# Substitutions in a nanobody designed against a fungal catalase immune-responsive domain

The starting design is a 123-residue nanobody (VHH) modelled against a catalase immune-responsive domain-containing protein from leotiomyceta, possibly a single domain of that protein. All structures and outcomes are computed, and none has been confirmed by experiment.

Target: MSPQARENTCHNTAKYLNFVQFPEIQTDYLAQIYNISPDYAQGVFDRLREQKFTMEEIKAKAEDAHTWYREKKFLSSDDSN

Starting design: QVQLQESGGGLVQPGGSLRLSCAASGDFDSIVIVGWYRQAPGHQRELVAVKLMDPLAGYTESVKGRFTISRDNARKMVYLQMNSLKPEDTAVYYCNAARPDDDPDSDELVQYWGQGTQVTVSS

In silico complex, binder last:
Amino acid sequence: MSPQARENTCHNTAKYLNFVQFPEIQTDYLAQIYNISPDYAQGVFDRLREQKFTMEEIKAKAEDAHTWYREKKFLSSDDSN
Amino acid sequence: QVQLQESGGGLVQPGGSLRLSCAASGDFDSIVIVGWYRQAPGHQRELVAVKLMDPLAGYTESVKGRFTISRDNARKMVYLQMNSLKPEDTAVYYCNAARPDDDPDSDELVQYWGQGTQVTVSS
């Protein structure tokens, strides 16, 4: 990914997370991003308007989420796109 | 240029279930965030559930495990499944959608709101 493409991707994701404002929602989303790419998660985290949590908390949640999420089935994939 | 219309509200007993629907018209494909908010008399409007560009959804603590937000792009619908309803869930529920501003330099989102649907949980 080019530096400009990375900047644009992290900027847009952070913009959407800043809109949501809820730290629990922000950490859930970043934990899933962390499991895809820690560098991407760090980039988004750095661009949040307010860091009410740490990357260590995000990493811990990413590891914990792998164990617990299969039973919740709360993530709808109706928009499969 | 998205219009939102909620339906599915009503009177339900504690412990019951309702499914709210939100029909979108216009350019729904441009919407990157969908959500449900609620407002009880004498209270500020509060976020209930939000769904971002990936399958991940988020919920305010008081509804976690009981409510499920979903989005159907083919039908241009947003849903809120509400289970195990409690009297404190009584409110007007509003569908919300947001898209990027047309100005590429803007950090703001353009929001659209429905008119609301009343949910009343009472024995």

Numbering is sequential along each chain. The nanobody sits on a largely helical surface, with V32 and I33 of CDR1 and A98, L109 and Q111 of CDR3 gathered around target Y16 and F19. CDR2 reaches target T13, Y16, L17, Y29 and Q32. In the framework, L47 rests against target F22 and I25, and E61 lies near the like-charged target E24.

## K51M

Binder K51, in CDR2, only grazes target D79. With methionine here, the predicted binding verdict is no change. The nanobody repositions and M51 brushes target Y29, so neither side chain appears to contribute much directly. The starting design remains the current lead.

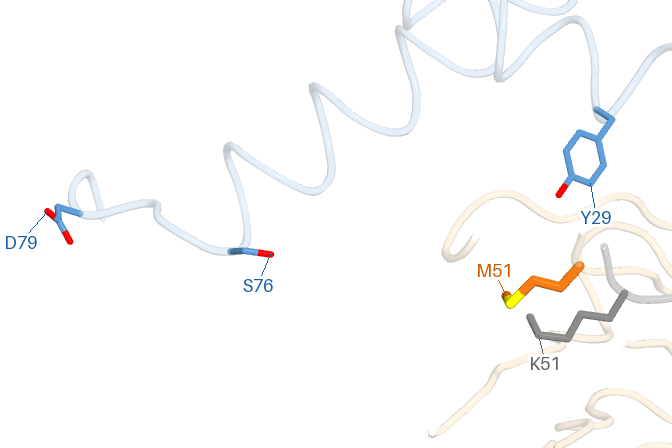
K51M with target Y29, S76 and D79, showing the old side chain in gray, the new one in orange and target residues in blue. Here and below, any dashes link polar atoms that lie close in one sampled model; the text follows the consensus of the predictions, so the two can differ.

## P100D

Binder P100, in CDR3, has no consistent target contact. With P100D, predicted binding comes out about equal to that of the current lead. The binder moves and D100 forms a salt bridge with target K15, a gain perhaps offset by the cost of desolvating the charges. The substitution is not kept.

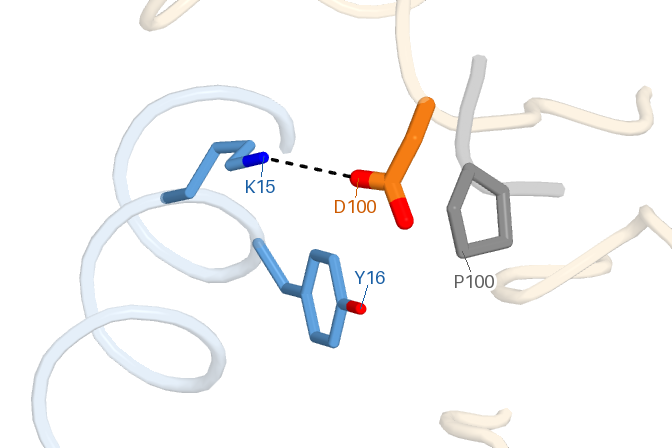
P100D with target K15 and Y16.

## L52Y and L109S

Binder L52, in CDR2, lies against target Y16, L17 and Y29, while L109, in CDR3, meets target Y16 and F19. Computed against the current lead, the pair is negative for binding and is dropped. No reliable placement emerges. Tyrosine may crowd its site and serine removes nonpolar surface, but their effects cannot be separated.

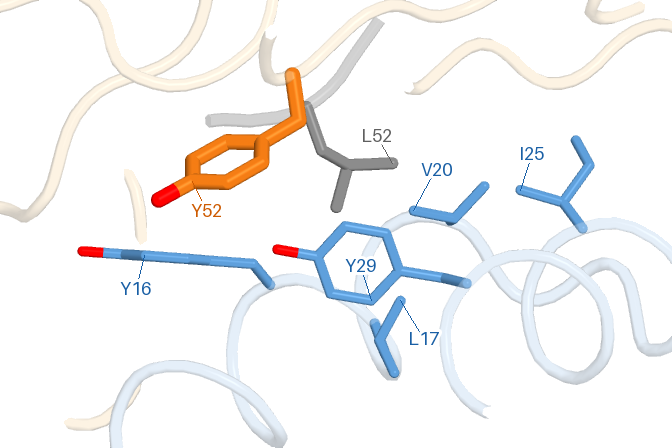
L52Y with target Y16, L17, V20, I25 and Y29, the variant superimposed on the earlier design's pose.

## L52H and P100A

This variant again replaces binder L52, beside target Y16, L17 and Y29, along with the noncontacting P100. According to the model, it decreases binding, and it is discarded. Its docking is uncertain. Both variants with a polar ring at position 52 fare worse, suggesting a preference for leucine, although each carries a second substitution.

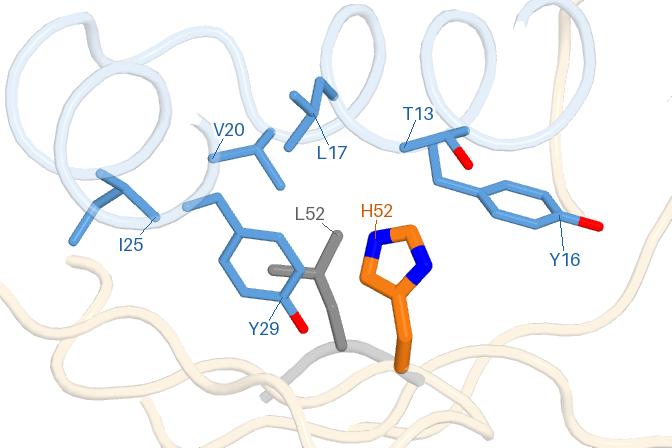
L52H with target T13, Y16, L17, V20, I25 and Y29.

## K51N

Asparagine replaces binder K51 and its marginal contact with target D79. Predicted binding holds steady, and the current lead stays. N51 only skims target Y29, consistent with a peripheral position that tolerates charged, polar and nonpolar side chains in this design.

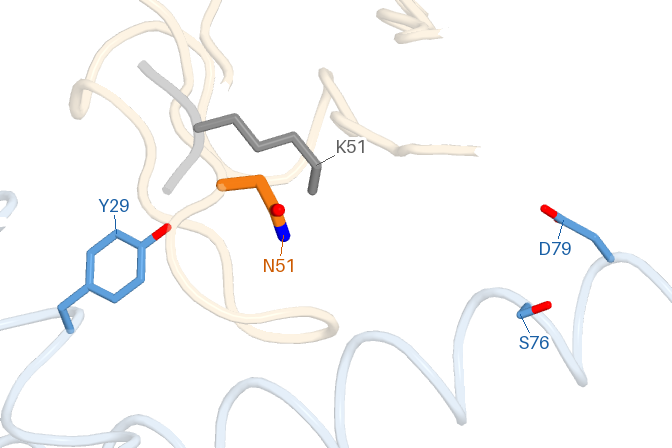
K51N with target Y29, S76 and D79.

## L56W and P100D

Binder L56, in CDR2, contacts target Y29 and Q32, whereas P100 has no regular partner. With L56W and P100D, predicted binding comes out stronger, and this variant becomes the current lead.

In the adjusted pose, W56 spans target I25, D28, Y29 and Q32. D100 forms a salt bridge with target K15 and both hydrogen-bonds to and rests against target Y16. Binder E61 also loses its unfavorable proximity to target E24. Because P100D alone is neutral, the gain probably involves the broad tryptophan ring, alone or in cooperation with the aspartate.

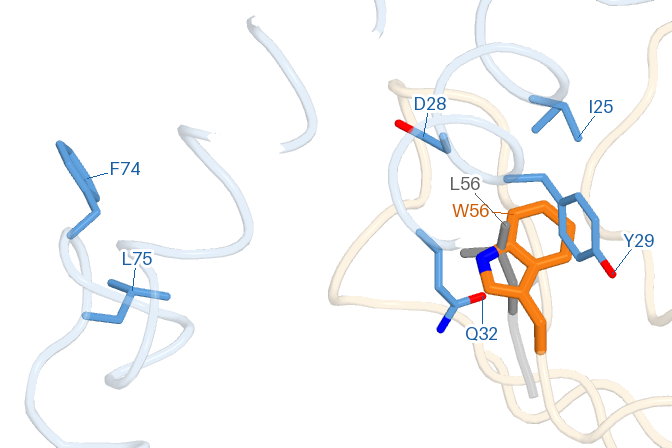
L56W with target I25, D28, Y29, Q32, F74 and L75.

## W56N

Asparagine replaces binder W56, which covers target I25, D28, Y29 and Q32. The computed effect on binding is negative, so tryptophan stays. N56 hydrogen-bonds to target Q32 but gives up the ring's packing. Binder L47 also loses target I25, and a salt bridge between binder K64 and target D28 disappears. The hydrogen bond apparently cannot replace the buried surface.

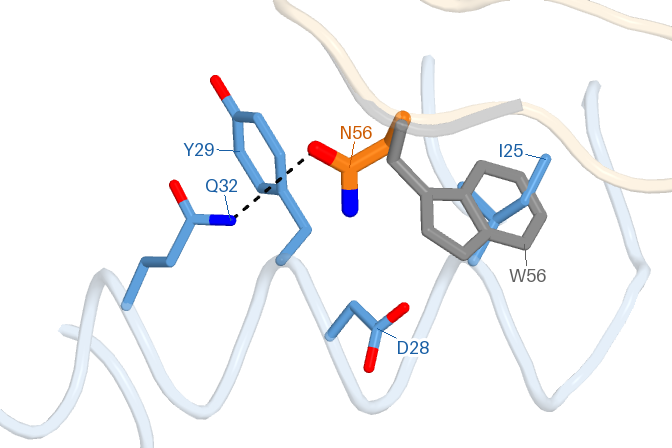
W56N with target I25, D28, Y29 and Q32, the old binder superimposed on the new pose.

## D100Y and L109F

Binder D100 engages target K15 and Y16, and L109 now lies against target K15, Y16 and F19. The model predicts that this pair decreases binding, and neither substitution is kept. F109 retains the leucine's partners. Y100 still touches target K15 and hydrogen-bonds to target Y16, but cannot form the salt bridge, a plausible source of the loss.

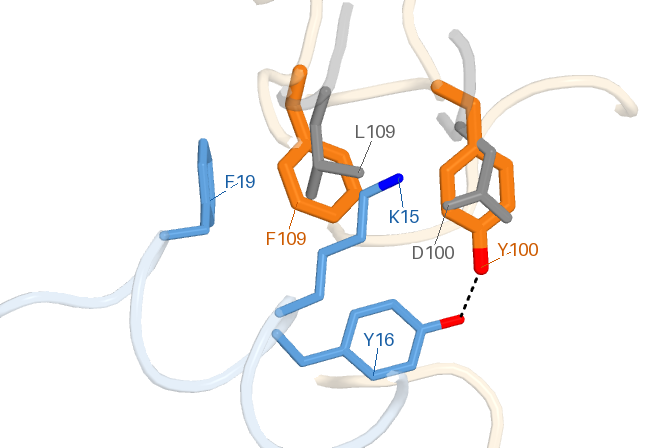
L109F and D100Y with target K15, Y16 and F19.

## A98L and S106A

In CDR3, binder A98 sits against target F19, and S106 makes a backbone-mediated hydrogen bond with target K15. Predicted binding worsens sharply, and the current lead stands. The complex has no dependable arrangement. Leucine may be too large beside target F19, or alanine may alter the loop, and this variant cannot distinguish the two.

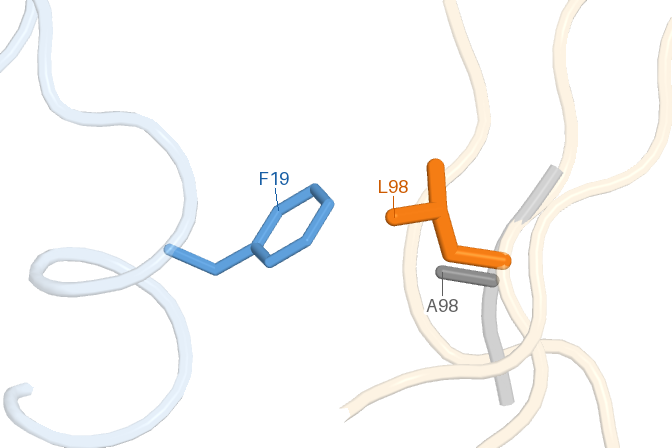
A98L with target F19.

## L109Y

Tyrosine replaces binder L109 among target K15, Y16 and F19. With L109Y, modelled binding comes out weaker, so leucine is retained. The binder settles differently: Y109 keeps target K15 and F19, but positions 32, 100 and 109 of the binder all lose target Y16. A new hydrogen bond from binder T60 to target E24 does not compensate. Since F109 preserves the contact with target Y16, the added hydroxyl may be the difficulty.

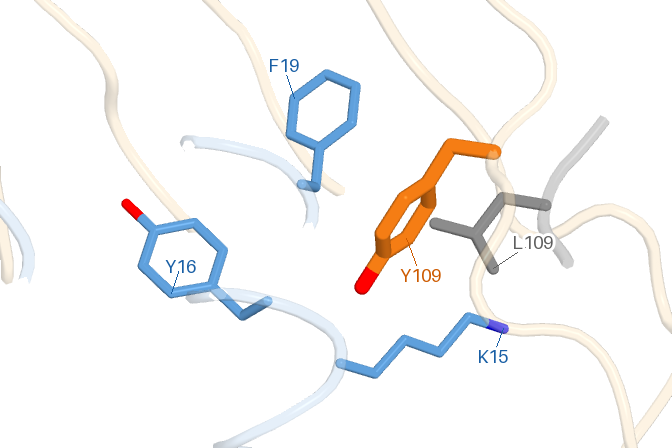
L109Y with target K15, Y16 and F19.

## D100Y

This variant replaces only binder D100, the partner of target K15 and Y16. Computed against the current lead, the outcome is strongly negative for binding, and aspartate stays. No trustworthy pose results. Charge pairing and compact size probably both matter here. The milder loss alongside L109F suggests that phenylalanine partly cushions the change.

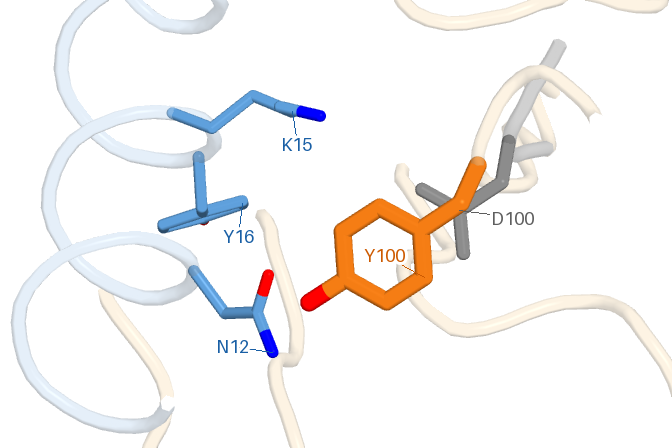
D100Y with target N12, K15 and Y16.

## W56F

Phenylalanine replaces binder W56 over target I25, D28, Y29 and Q32. According to the model, W56F decreases binding, and it is set aside. F56 reaches only target Y29 and Q32, and binder L47 again loses target I25. Aromatic character alone seems insufficient without the reach of the larger ring.

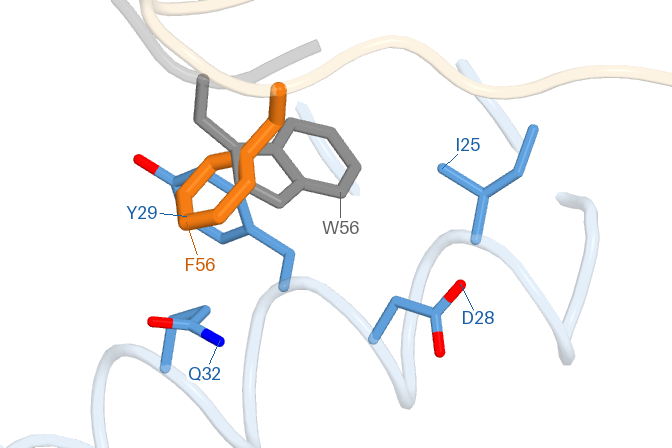
W56F with target I25, D28, Y29 and Q32.

## I33H and G58T

Binder I33, in CDR1, contacts target Y16 and F19, while G58, in CDR2, lies at the edge of target I25. The predicted verdict is much weaker binding, and both are rejected. The model cannot place this variant with confidence. Histidine brings polarity to a nonpolar contact, and threonine adds bulk and restricts the backbone, so either could be responsible.

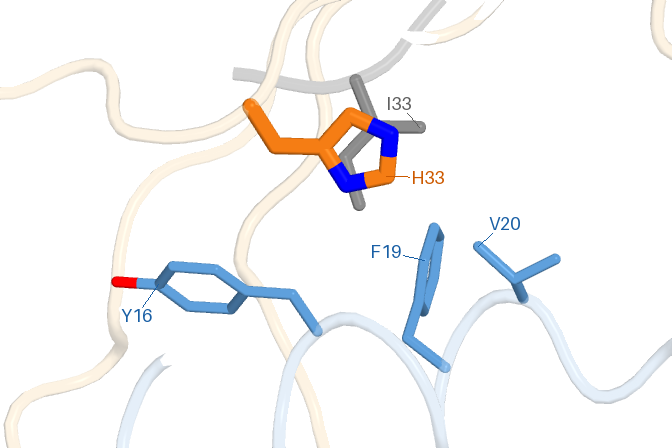
I33H with target Y16, F19 and V20.

## K51M with W56 and D100 present

In the current lead, binder K51 has no persistent target contact. With K51M, predicted binding comes out stronger, and the variant becomes the current lead.

M51 also lacks a steady partner, but hydrogen bonds appear elsewhere: binder W56 to target Q32, binder T60 to target E24, and a backbone-mediated one from binder D107 to target R49. The effect is presumably indirect, perhaps through the shape of CDR2. It depends on context, since the same substitution is neutral in the starting design.

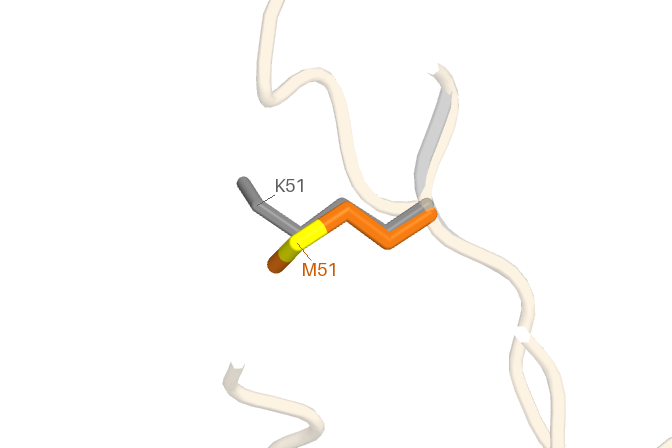
K51M, with no target residue close enough to be drawn.

## W56L

This variant restores leucine at binder position 56, where tryptophan covers target I25, D28 and Y29 and hydrogen-bonds to target Q32. The computed outcome is strongly negative for binding, so W56 remains. L56 touches only target Y29 and Q32, and binder D54, T60 and D107 lose their hydrogen bonds to target Y29, E24 and R49, respectively. New contacts from binder V50 to target V20 and binder L52 to target Y16 fall short. Tryptophan appears to steady the wider interface.

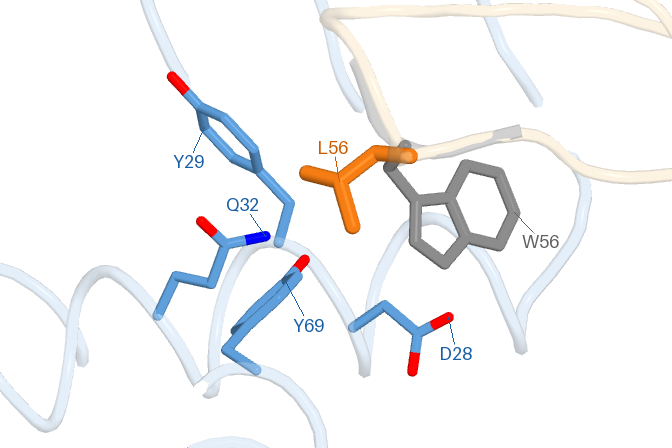
W56L with target D28, Y29, Q32 and Y69, the old binder superimposed on the new pose.

## M53P

Binder M53, in CDR2, initially touches target T13 but has no stable contact in the current lead. According to the model, M53P increases binding, and it is kept. P53 rests against target Y16. Proline offers a compact nonpolar ring to that aromatic side chain and may also stiffen the loop.

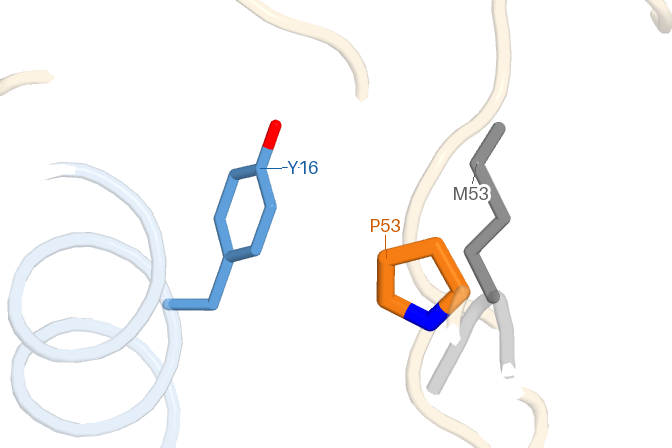
M53P with target Y16.

## The final design

The best design carries K51M, M53P, L56W and P100D. It is predicted to bind far better than the starting design, with moderate confidence in the modelled interface.

Final design: QVQLQESGGGLVQPGGSLRLSCAASGDFDSIVIVGWYRQAPGHQRELVAVMLPDPWAGYTESVKGRFTISRDNARKMVYLQMNSLKPEDTAVYYCNAARDDDDPDSDELVQYWGQGTQVTVSS

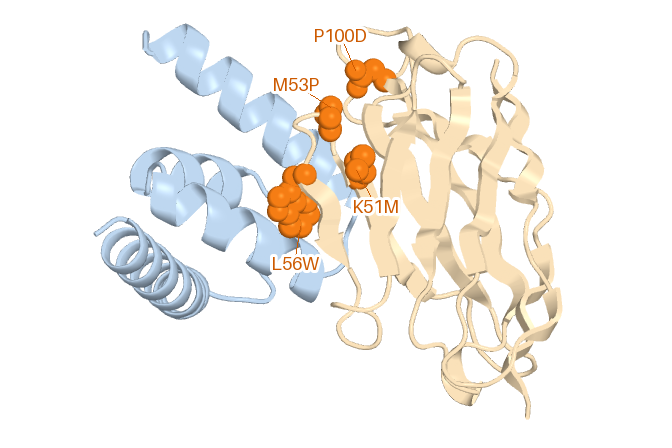
The final complex, with the target in pale blue, the binder in pale orange and side chains that differ from the start as orange spheres.

## What the predictions favor

The predictions favor compact nonpolar side chains around target Y16 and F19, supplied by binder V32, I33, P53, A98 and L109. Target I25, D28, Y29 and Q32 suit tryptophan at binder position 56, where asparagine, phenylalanine and leucine all fare worse. With that tryptophan present, aspartate is preferred over tyrosine at position 100 to engage target K15 and Y16, and methionine over lysine at position 51.

Binder Y37 and L47 cover target F22, and L52 and D54 meet target Y29. Further polar links join binder T60 to target E24, binder K64 to target D28, binder D107 to target H11 and binder E108 to target R49, though none is tested by substitution.

The changes to avoid are a smaller side chain at binder position 56 and tyrosine at 100 or 109. Polar rings at 33 or 52 and added bulk at 58 or 98 also look unfavorable, but that evidence comes only from paired substitutions.